The target was a bacterial coiled coil domain-containing protein, or possibly one domain of it. Its site was largely helical, with a partly hydrophobic patch near the amino terminus lying beside a long acidic stretch.

Target sequence: MSTKEAYKQKIEAEIELAQAKLAELRAEAKSSAADTRIKYDKQIGELEQKVDTAKAKMGELAEASEDAWEDLKDSAEDAWDSLSSAVRDAAAKLKDKFKG

Starting antibody Fv: VH: QVQLLESGGGLVQPGRSLRLSCAASGFTLSNQRMHWVRQPPGKGLEWVSGSNGKTGRTVYADSVKGRFTISRDSAKNSLHLQMNSLRVEDTALYYCAKLTVRRSRYGIGSRYFDIWGQGTMVTVSS VL: AIRMTQSPSSLSASVGDRVTITCRASQSVVELLNWYQQKPGKAPNLLIYAASNLQSGVPSRFSGSGSGTDFTLTISSLQPEDFATYYCQQYFFRPYTFGGGTKVEIK

This is the structural model for those sequences.
Amino acid sequence: MSTKEAYKQKIEAEIELAQAKLAELRAEAKSSAADTRIKYDKQIGELEQKVDTAKAKMGELAEASEDAWEDLKDSAEDAWDSLSSAVRDAAAKLKDKFKG
Amino acid sequence: QVQLLESGGGLVQPGRSLRLSCAASGFTLSNQRMHWVRQPPGKGLEWVSGSNGKTGRTVYADSVKGRFTISRDSAKNSLHLQMNSLRVEDTALYYCAKLTVRRSRYGIGSRYFDIWGQGTMVTVSS
Amino acid sequence: AIRMTQSPSSLSASVGDRVTITCRASQSVVELLNWYQQKPGKAPNLLIYAASNLQSGVPSRFSGSGSGTDFTLTISSLQPEDFATYYCQQYFFRPYTFGGGTKVEIK
């Protein structure tokens, strides 16, 4: 398996985790009072934006020349770290809201 | 000769702040990938934070995100780590290290820490 | 984050012994793995990059192998100066995590 293919598989897995958290957030928002729903909607929007950015960076990296690849990796990793952080934030929000 | 020299460590109480410095000699930091890596006494290495001098991008381990800030002083050729809201688990020897990217034909480049300082000790204790 | 697990955590060996240290990643890191040596009171030094490539100046008794999730550092004939702690580190995906270390002690 090439390194580029391994990165593609890795970030696709991160995107799947984010989409699972989006589904959870949307369900919680749907069942929440208006003030709490606004907080979930904000979290949903932020996570959606991070998913889109991560997908775009994966596409850029897949098309990069060998000379550009290492510099683009740094930029792509920033987008991927941001996605991973957003997933953790969403998980914390879901856990916090379930504490009675 | 290429060297990194850390300073600014000390004994502090939980909740307090410290600022670490790393002076580079024999090379210019401005376009390098510089990092902080820490080692609790008797334990292993843990990556803390990184700065890409070429892009200005900074990154943090989850355990320090929001509390620590990495920065540079190009005029002094130095790297810094502002550590706020310190906790007992932040107790460690803090290394400054240079991440080198070795490019390769048809393959991915290699990335490794090839230049390290001697470290500066941070002890967080009541 | 990609968890790196080293084994053993420590070992005792005699000069001349063949020593094998393993490192396991929680997910594939392809071949994007480094090995460092750290002597007491000193900063780490790079031994191996990209799983199997010796850094300049590193003795040929050190070798690295593996890909994917399982990696090995081998010292073919242990020398007195090799008593140290060894760390693996992946650089496939940030954060670039280290293993917990393997302390090699003189028997």

Residues are numbered sequentially along each chain. All structures and binding outcomes were predicted, and none was tested by experiment.

In the starting design, the first reference, heavy-chain Arg33, Arg57, Arg103 and Arg111 and light-chain Arg94 formed salt bridges along the target's acidic stretch, from Glu70 to Asp81. Light-chain Phe92 and Phe93 lay against target Tyr7 and Lys10.

The first mutant, heavy-chain G107R + light-chain Y91E + Y96E, was a far poorer predicted binder. Heavy-chain Gly107 had only grazed target Glu66, the backbone of light-chain Tyr91 had hydrogen-bonded to target Lys73, and light-chain Tyr96 had bonded to target Glu77. The mutant could not be placed reliably, but a carboxylate facing Glu77 would plausibly be repelled.

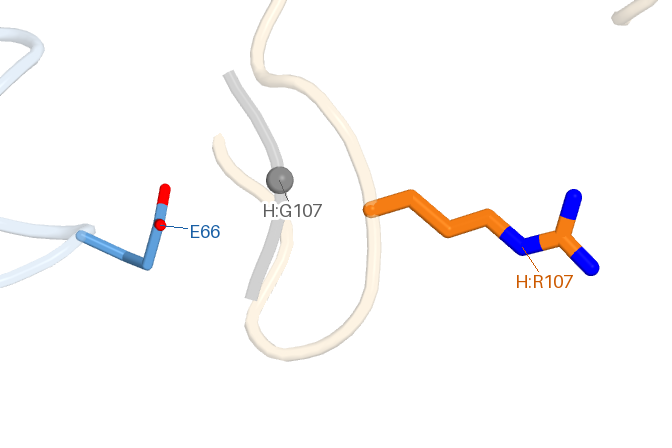
Heavy-chain G107R is shown near target Glu66, with the old residue gray, the new one orange and the target blue. These views use one predicted model apiece and draw its polar contacts as dashes; the description keeps to bonds found in a majority of the models.

With heavy-chain G107Y + light-chain F92G, predicted binding was much weaker. No dependable model emerged. Glycine removed the light-chain ring that had covered target Ala6, Tyr7 and Lys10, a likely cost, although the bulky heavy-chain tyrosine may also have contributed.

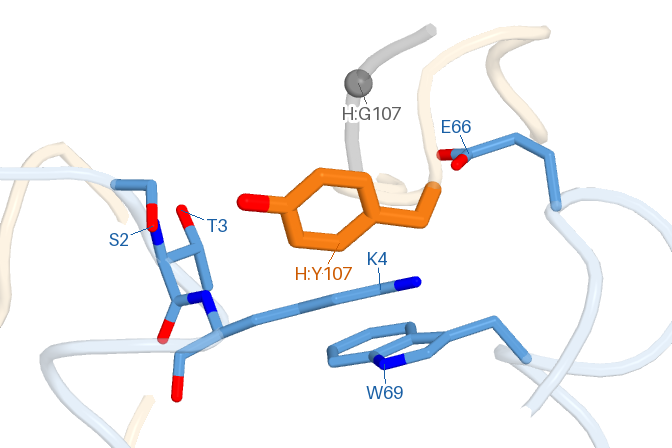
Heavy-chain G107Y is overlaid on the reference pose near target Thr3, Lys4, Glu66 and Trp69.

Heavy-chain S104E + G107D + light-chain Y96F was predicted to be tolerated, without displacing the reference. Both heavy-chain positions made little or no contact before or after. Light-chain Phe96, lacking the hydroxyl, lost touch with target Glu77, and heavy-chain Arg103 lost its salt bridge to target Asp71. Neither interaction appeared essential here.

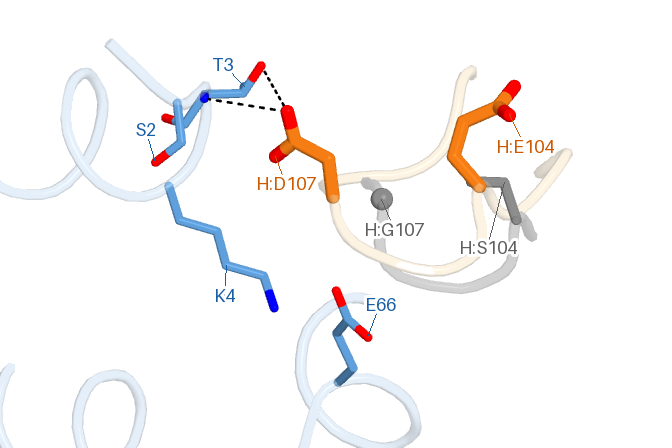
Heavy-chain S104E + G107D is shown with target Ser2, Thr3, Lys4 and Glu66.

Heavy-chain R57G + light-chain F92Y + F93Y left predicted binding about the same and was not kept. The heavy-chain salt bridge to target Asp78 disappeared. Both tyrosines preserved the packing on target Tyr7 and Lys10, and light-chain Tyr92 added hydrogen bonds to the target backbone at Ala6 and Tyr7. Gains and losses may have cancelled.

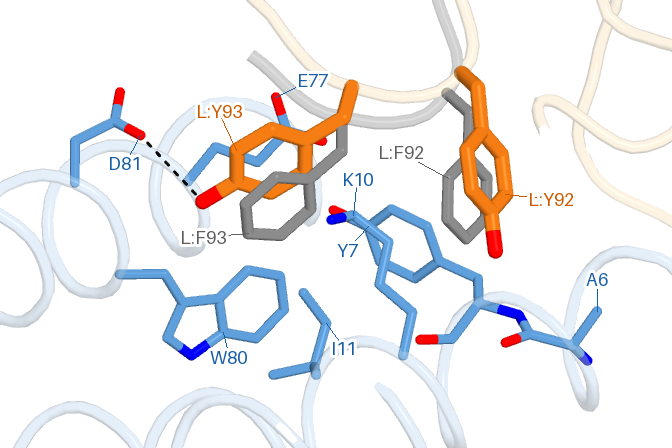
Light-chain F92Y + F93Y is shown with target Ala6, Tyr7, Lys10, Ile11 and Trp80.

For heavy-chain R33F + Y106W + light-chain Y96R, the predicted effect was strongly negative. Phenylalanine could not reproduce the salt bridge from heavy-chain Arg33 to target Asp74, whereas heavy-chain Tyr106 had little contact to lose. Light-chain Arg96 might have suited target Glu77, but target Lys73 also lay nearby. Without a trustworthy pose, the cause remained uncertain.

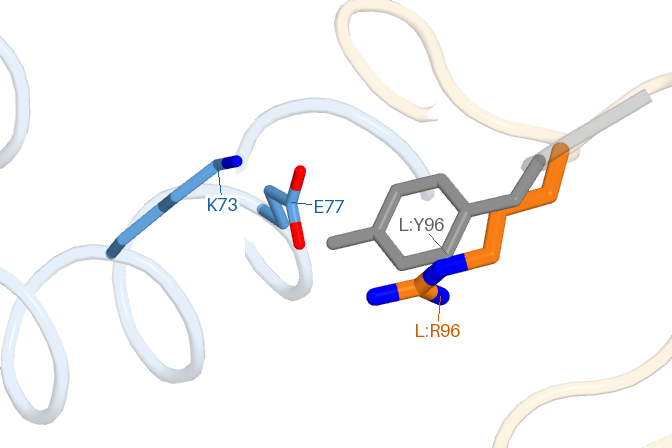
Light-chain Y96R is overlaid on the reference pose beside target Lys73 and Glu77.

Heavy-chain K54N + I108G + light-chain L32D came out level in the prediction, so the reference stood. Heavy-chain Ile108, in CDR-H3, had rested on target Thr3 and Trp69, and glycine left only glancing contact, suggesting that this packing was dispensable. The other replaced residues had scarcely reached the target.

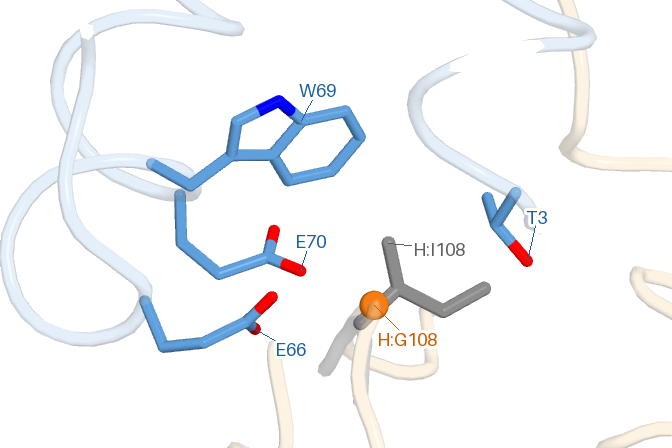
Heavy-chain I108G is shown with target Thr3, Glu66, Trp69 and Glu70.

Heavy-chain G107N + light-chain R94Y came out far behind in the prediction. The new contacts could not be established, but light-chain Arg94 had paired with target Glu77 and Asp81. Losing that charge seemed a likelier cause than altering the peripheral glycine.

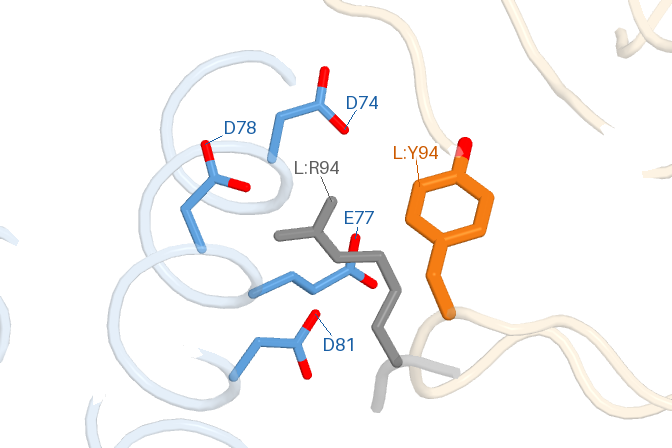
Light-chain R94Y is shown with target Asp74, Glu77, Asp78 and Asp81.

Heavy-chain I108R + light-chain R94Y + Y96W was predicted to be severely damaging. Both CDR-L3 residues that had held target Glu77 were altered, and the mutant had no well-defined placement. The arginine added in CDR-H3 did not rescue it, suggesting that the location of a positive charge mattered.

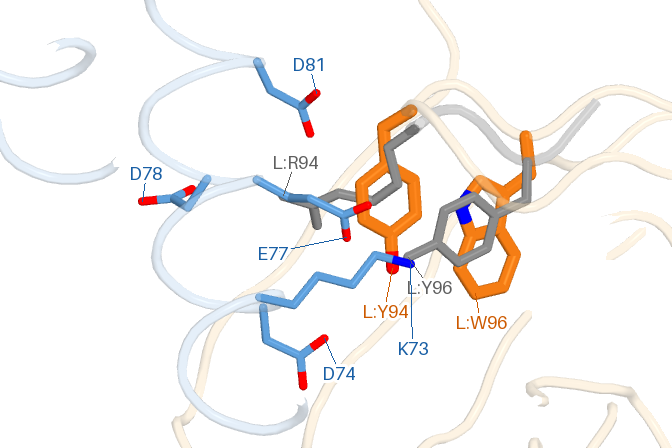
Light-chain R94Y + Y96W is overlaid on the reference pose near target Lys73, Glu77 and Asp81.

Predicted binding for heavy-chain R57Y + R111K + light-chain R94Y was far weaker. The replaced arginines had all formed salt bridges to the acidic helix, and only the lysine retained a charge. No reliable pose resulted. Every mutant carrying light-chain R94Y had fared badly, which implicated that replacement without isolating it.

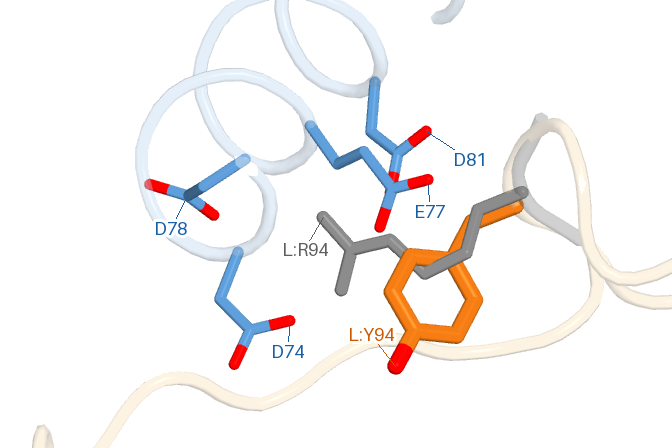
Light-chain R94Y is overlaid on the reference pose near target Asp74, Glu77, Asp78 and Asp81.

Heavy-chain Y106S + light-chain Y91N was a better predicted binder and became the reference. Neither new residue made a steady contact, and the light-chain backbone bond to target Lys73 was lost. Heavy-chain Ile108, however, extended its packing to target Lys4, Tyr7 and Lys73. Smaller side chains may have let the loops settle differently, though the replacements' own contacts did not explain the gain.

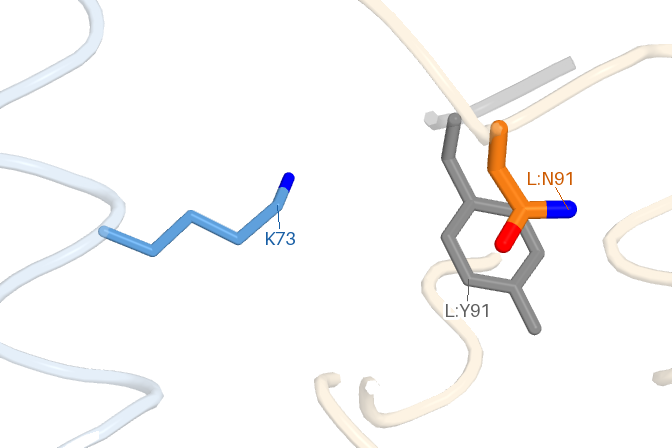
Light-chain Y91N is shown beside target Lys73.

On this background, heavy-chain V101A + light-chain F92V had a strongly negative predicted effect. Both replacements shortened packing side chains, the first against target Glu70 and the second against target Ala6, Tyr7 and Lys10. The new geometry was uncertain, but the result echoed the earlier loss of the same light-chain ring.

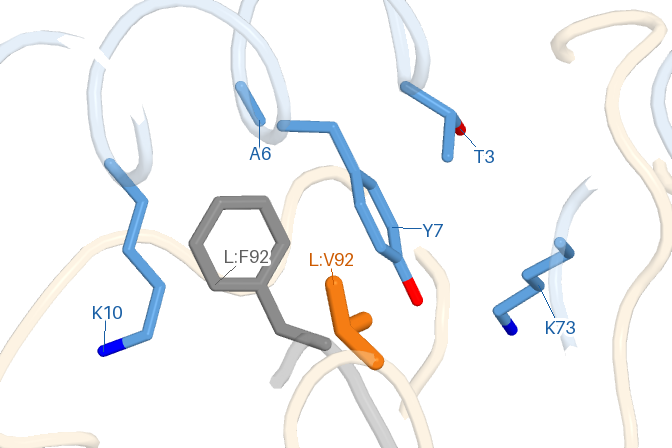
Light-chain F92V is shown with target Thr3, Ala6, Tyr7, Lys10 and Lys73.

Heavy-chain K54N + I108G + light-chain E31S was predicted to be neutral and was not retained. In the current reference, heavy-chain Lys54 had paired with target Asp71 and light-chain Glu31 had hydrogen-bonded to target Thr3. Both contacts vanished along with the isoleucine packing, while heavy-chain Gly108 gained a backbone bond to target Glu70, perhaps partly compensating.

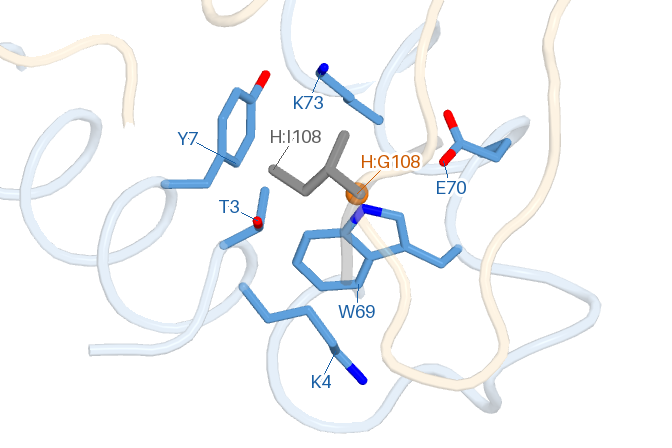
Heavy-chain I108G is shown with target Thr3, Lys4, Tyr7, Trp69, Glu70 and Lys73.

With heavy-chain R33K + light-chain Y96F, predicted binding was weaker. Heavy-chain Arg33 had spanned target Asp71 and Asp74, but lysine, with its smaller charged group, reached only Asp74. Light-chain Phe96 lost the hydrogen bonds to target Lys73 and Glu77. The earlier tolerance of Y96F pointed toward R33K, although the hydroxyl may have mattered more on this background.

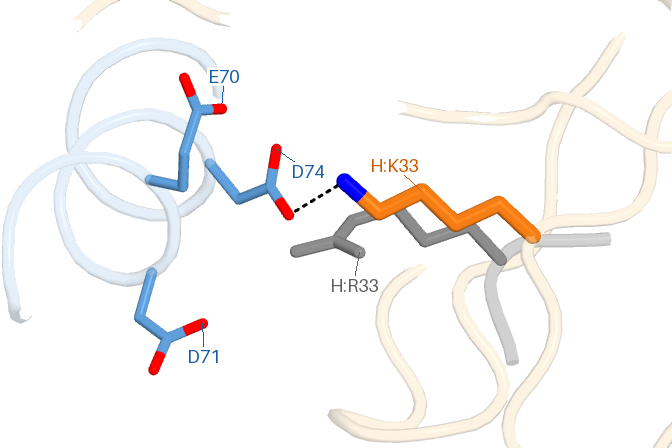
Heavy-chain R33K is shown with target Glu70, Asp71 and Asp74.

Heavy-chain I108G + light-chain E31S made no clear difference to predicted binding, and the reference remained. The glycine merely brushed the surface that isoleucine had covered, and the serine lost the bond to target Thr3. Once more, extensive contact did not appear to make a side chain necessary.

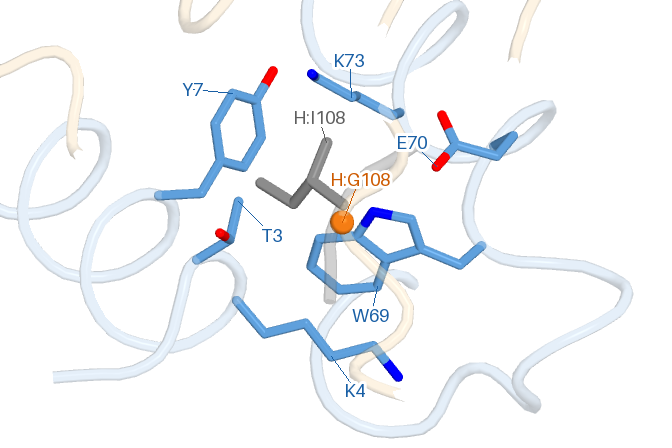
Heavy-chain I108G is shown among target Thr3, Lys4, Tyr7, Trp69, Glu70 and Lys73.

Heavy-chain G107R + R111Q + light-chain F93L came out ahead in the prediction and was kept. Heavy-chain Arg111 had paired with target Glu70 and Asp74 while sitting close to the positive target Lys73. Glutamine instead lay against Lys73 and hydrogen-bonded to Asp74, plausibly relieving repulsion. Light-chain Leu93 stayed on target Tyr7 and Lys10 and exchanged target Ile11 for Trp80, while heavy-chain Arg107 only skimmed target Thr3. No single replacement could be credited.

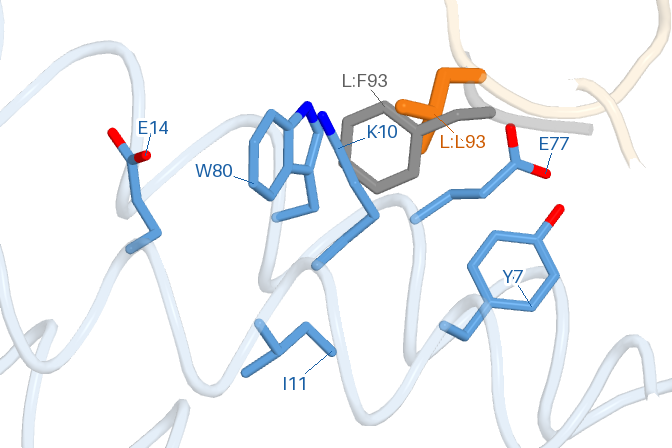
Light-chain F93L is shown with target Tyr7, Lys10, Ile11 and Trp80.

That mutant was the best overall, carrying heavy-chain Y106S + G107R + R111Q and light-chain Y91N + F93L. It was a far better predicted binder than the start, with a moderately confident modelled interface.

Final design: VH: QVQLLESGGGLVQPGRSLRLSCAASGFTLSNQRMHWVRQPPGKGLEWVSGSNGKTGRTVYADSVKGRFTISRDSAKNSLHLQMNSLRVEDTALYYCAKLTVRRSRSRIGSQYFDIWGQGTMVTVSS VL: AIRMTQSPSSLSASVGDRVTITCRASQSVVELLNWYQQKPGKAPNLLIYAASNLQSGVPSRFSGSGSGTDFTLTISSLQPEDFATYYCQQNFLRPYTFGGGTKVEIK

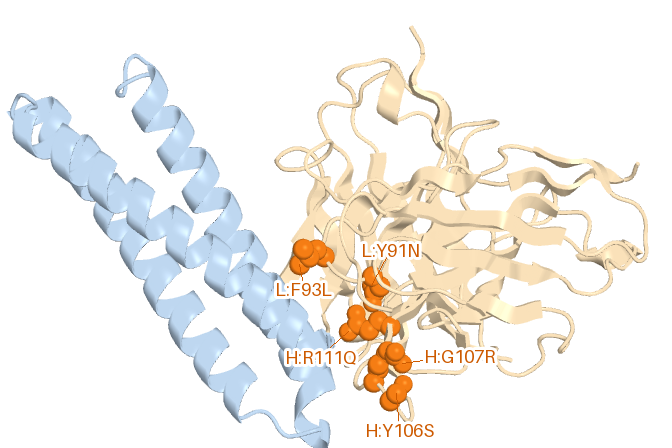
The final complex is shown with the target pale blue, the binder pale orange and the side chains that differ from the start as orange spheres.

Along the target's acidic helix, the predictions favored arginine at heavy-chain position 33, facing Asp71 and Asp74, and at light-chain position 94, facing Glu77 to Asp81. On the hydrophobic patch they favored an aromatic ring at light-chain position 92, with leucine or a ring at 93. Near target Lys73, the preferred design used neutral polar residues: heavy-chain Gln111 and light-chain Asn91 and Tyr96. Heavy-chain positions 54 and 108 tolerated smaller residues. Although replacements were only ever tested in combination, the predictions argued against removing the charge at heavy-chain 33 or light-chain 94, shrinking light-chain 92, or putting a charged or larger residue at light-chain 96.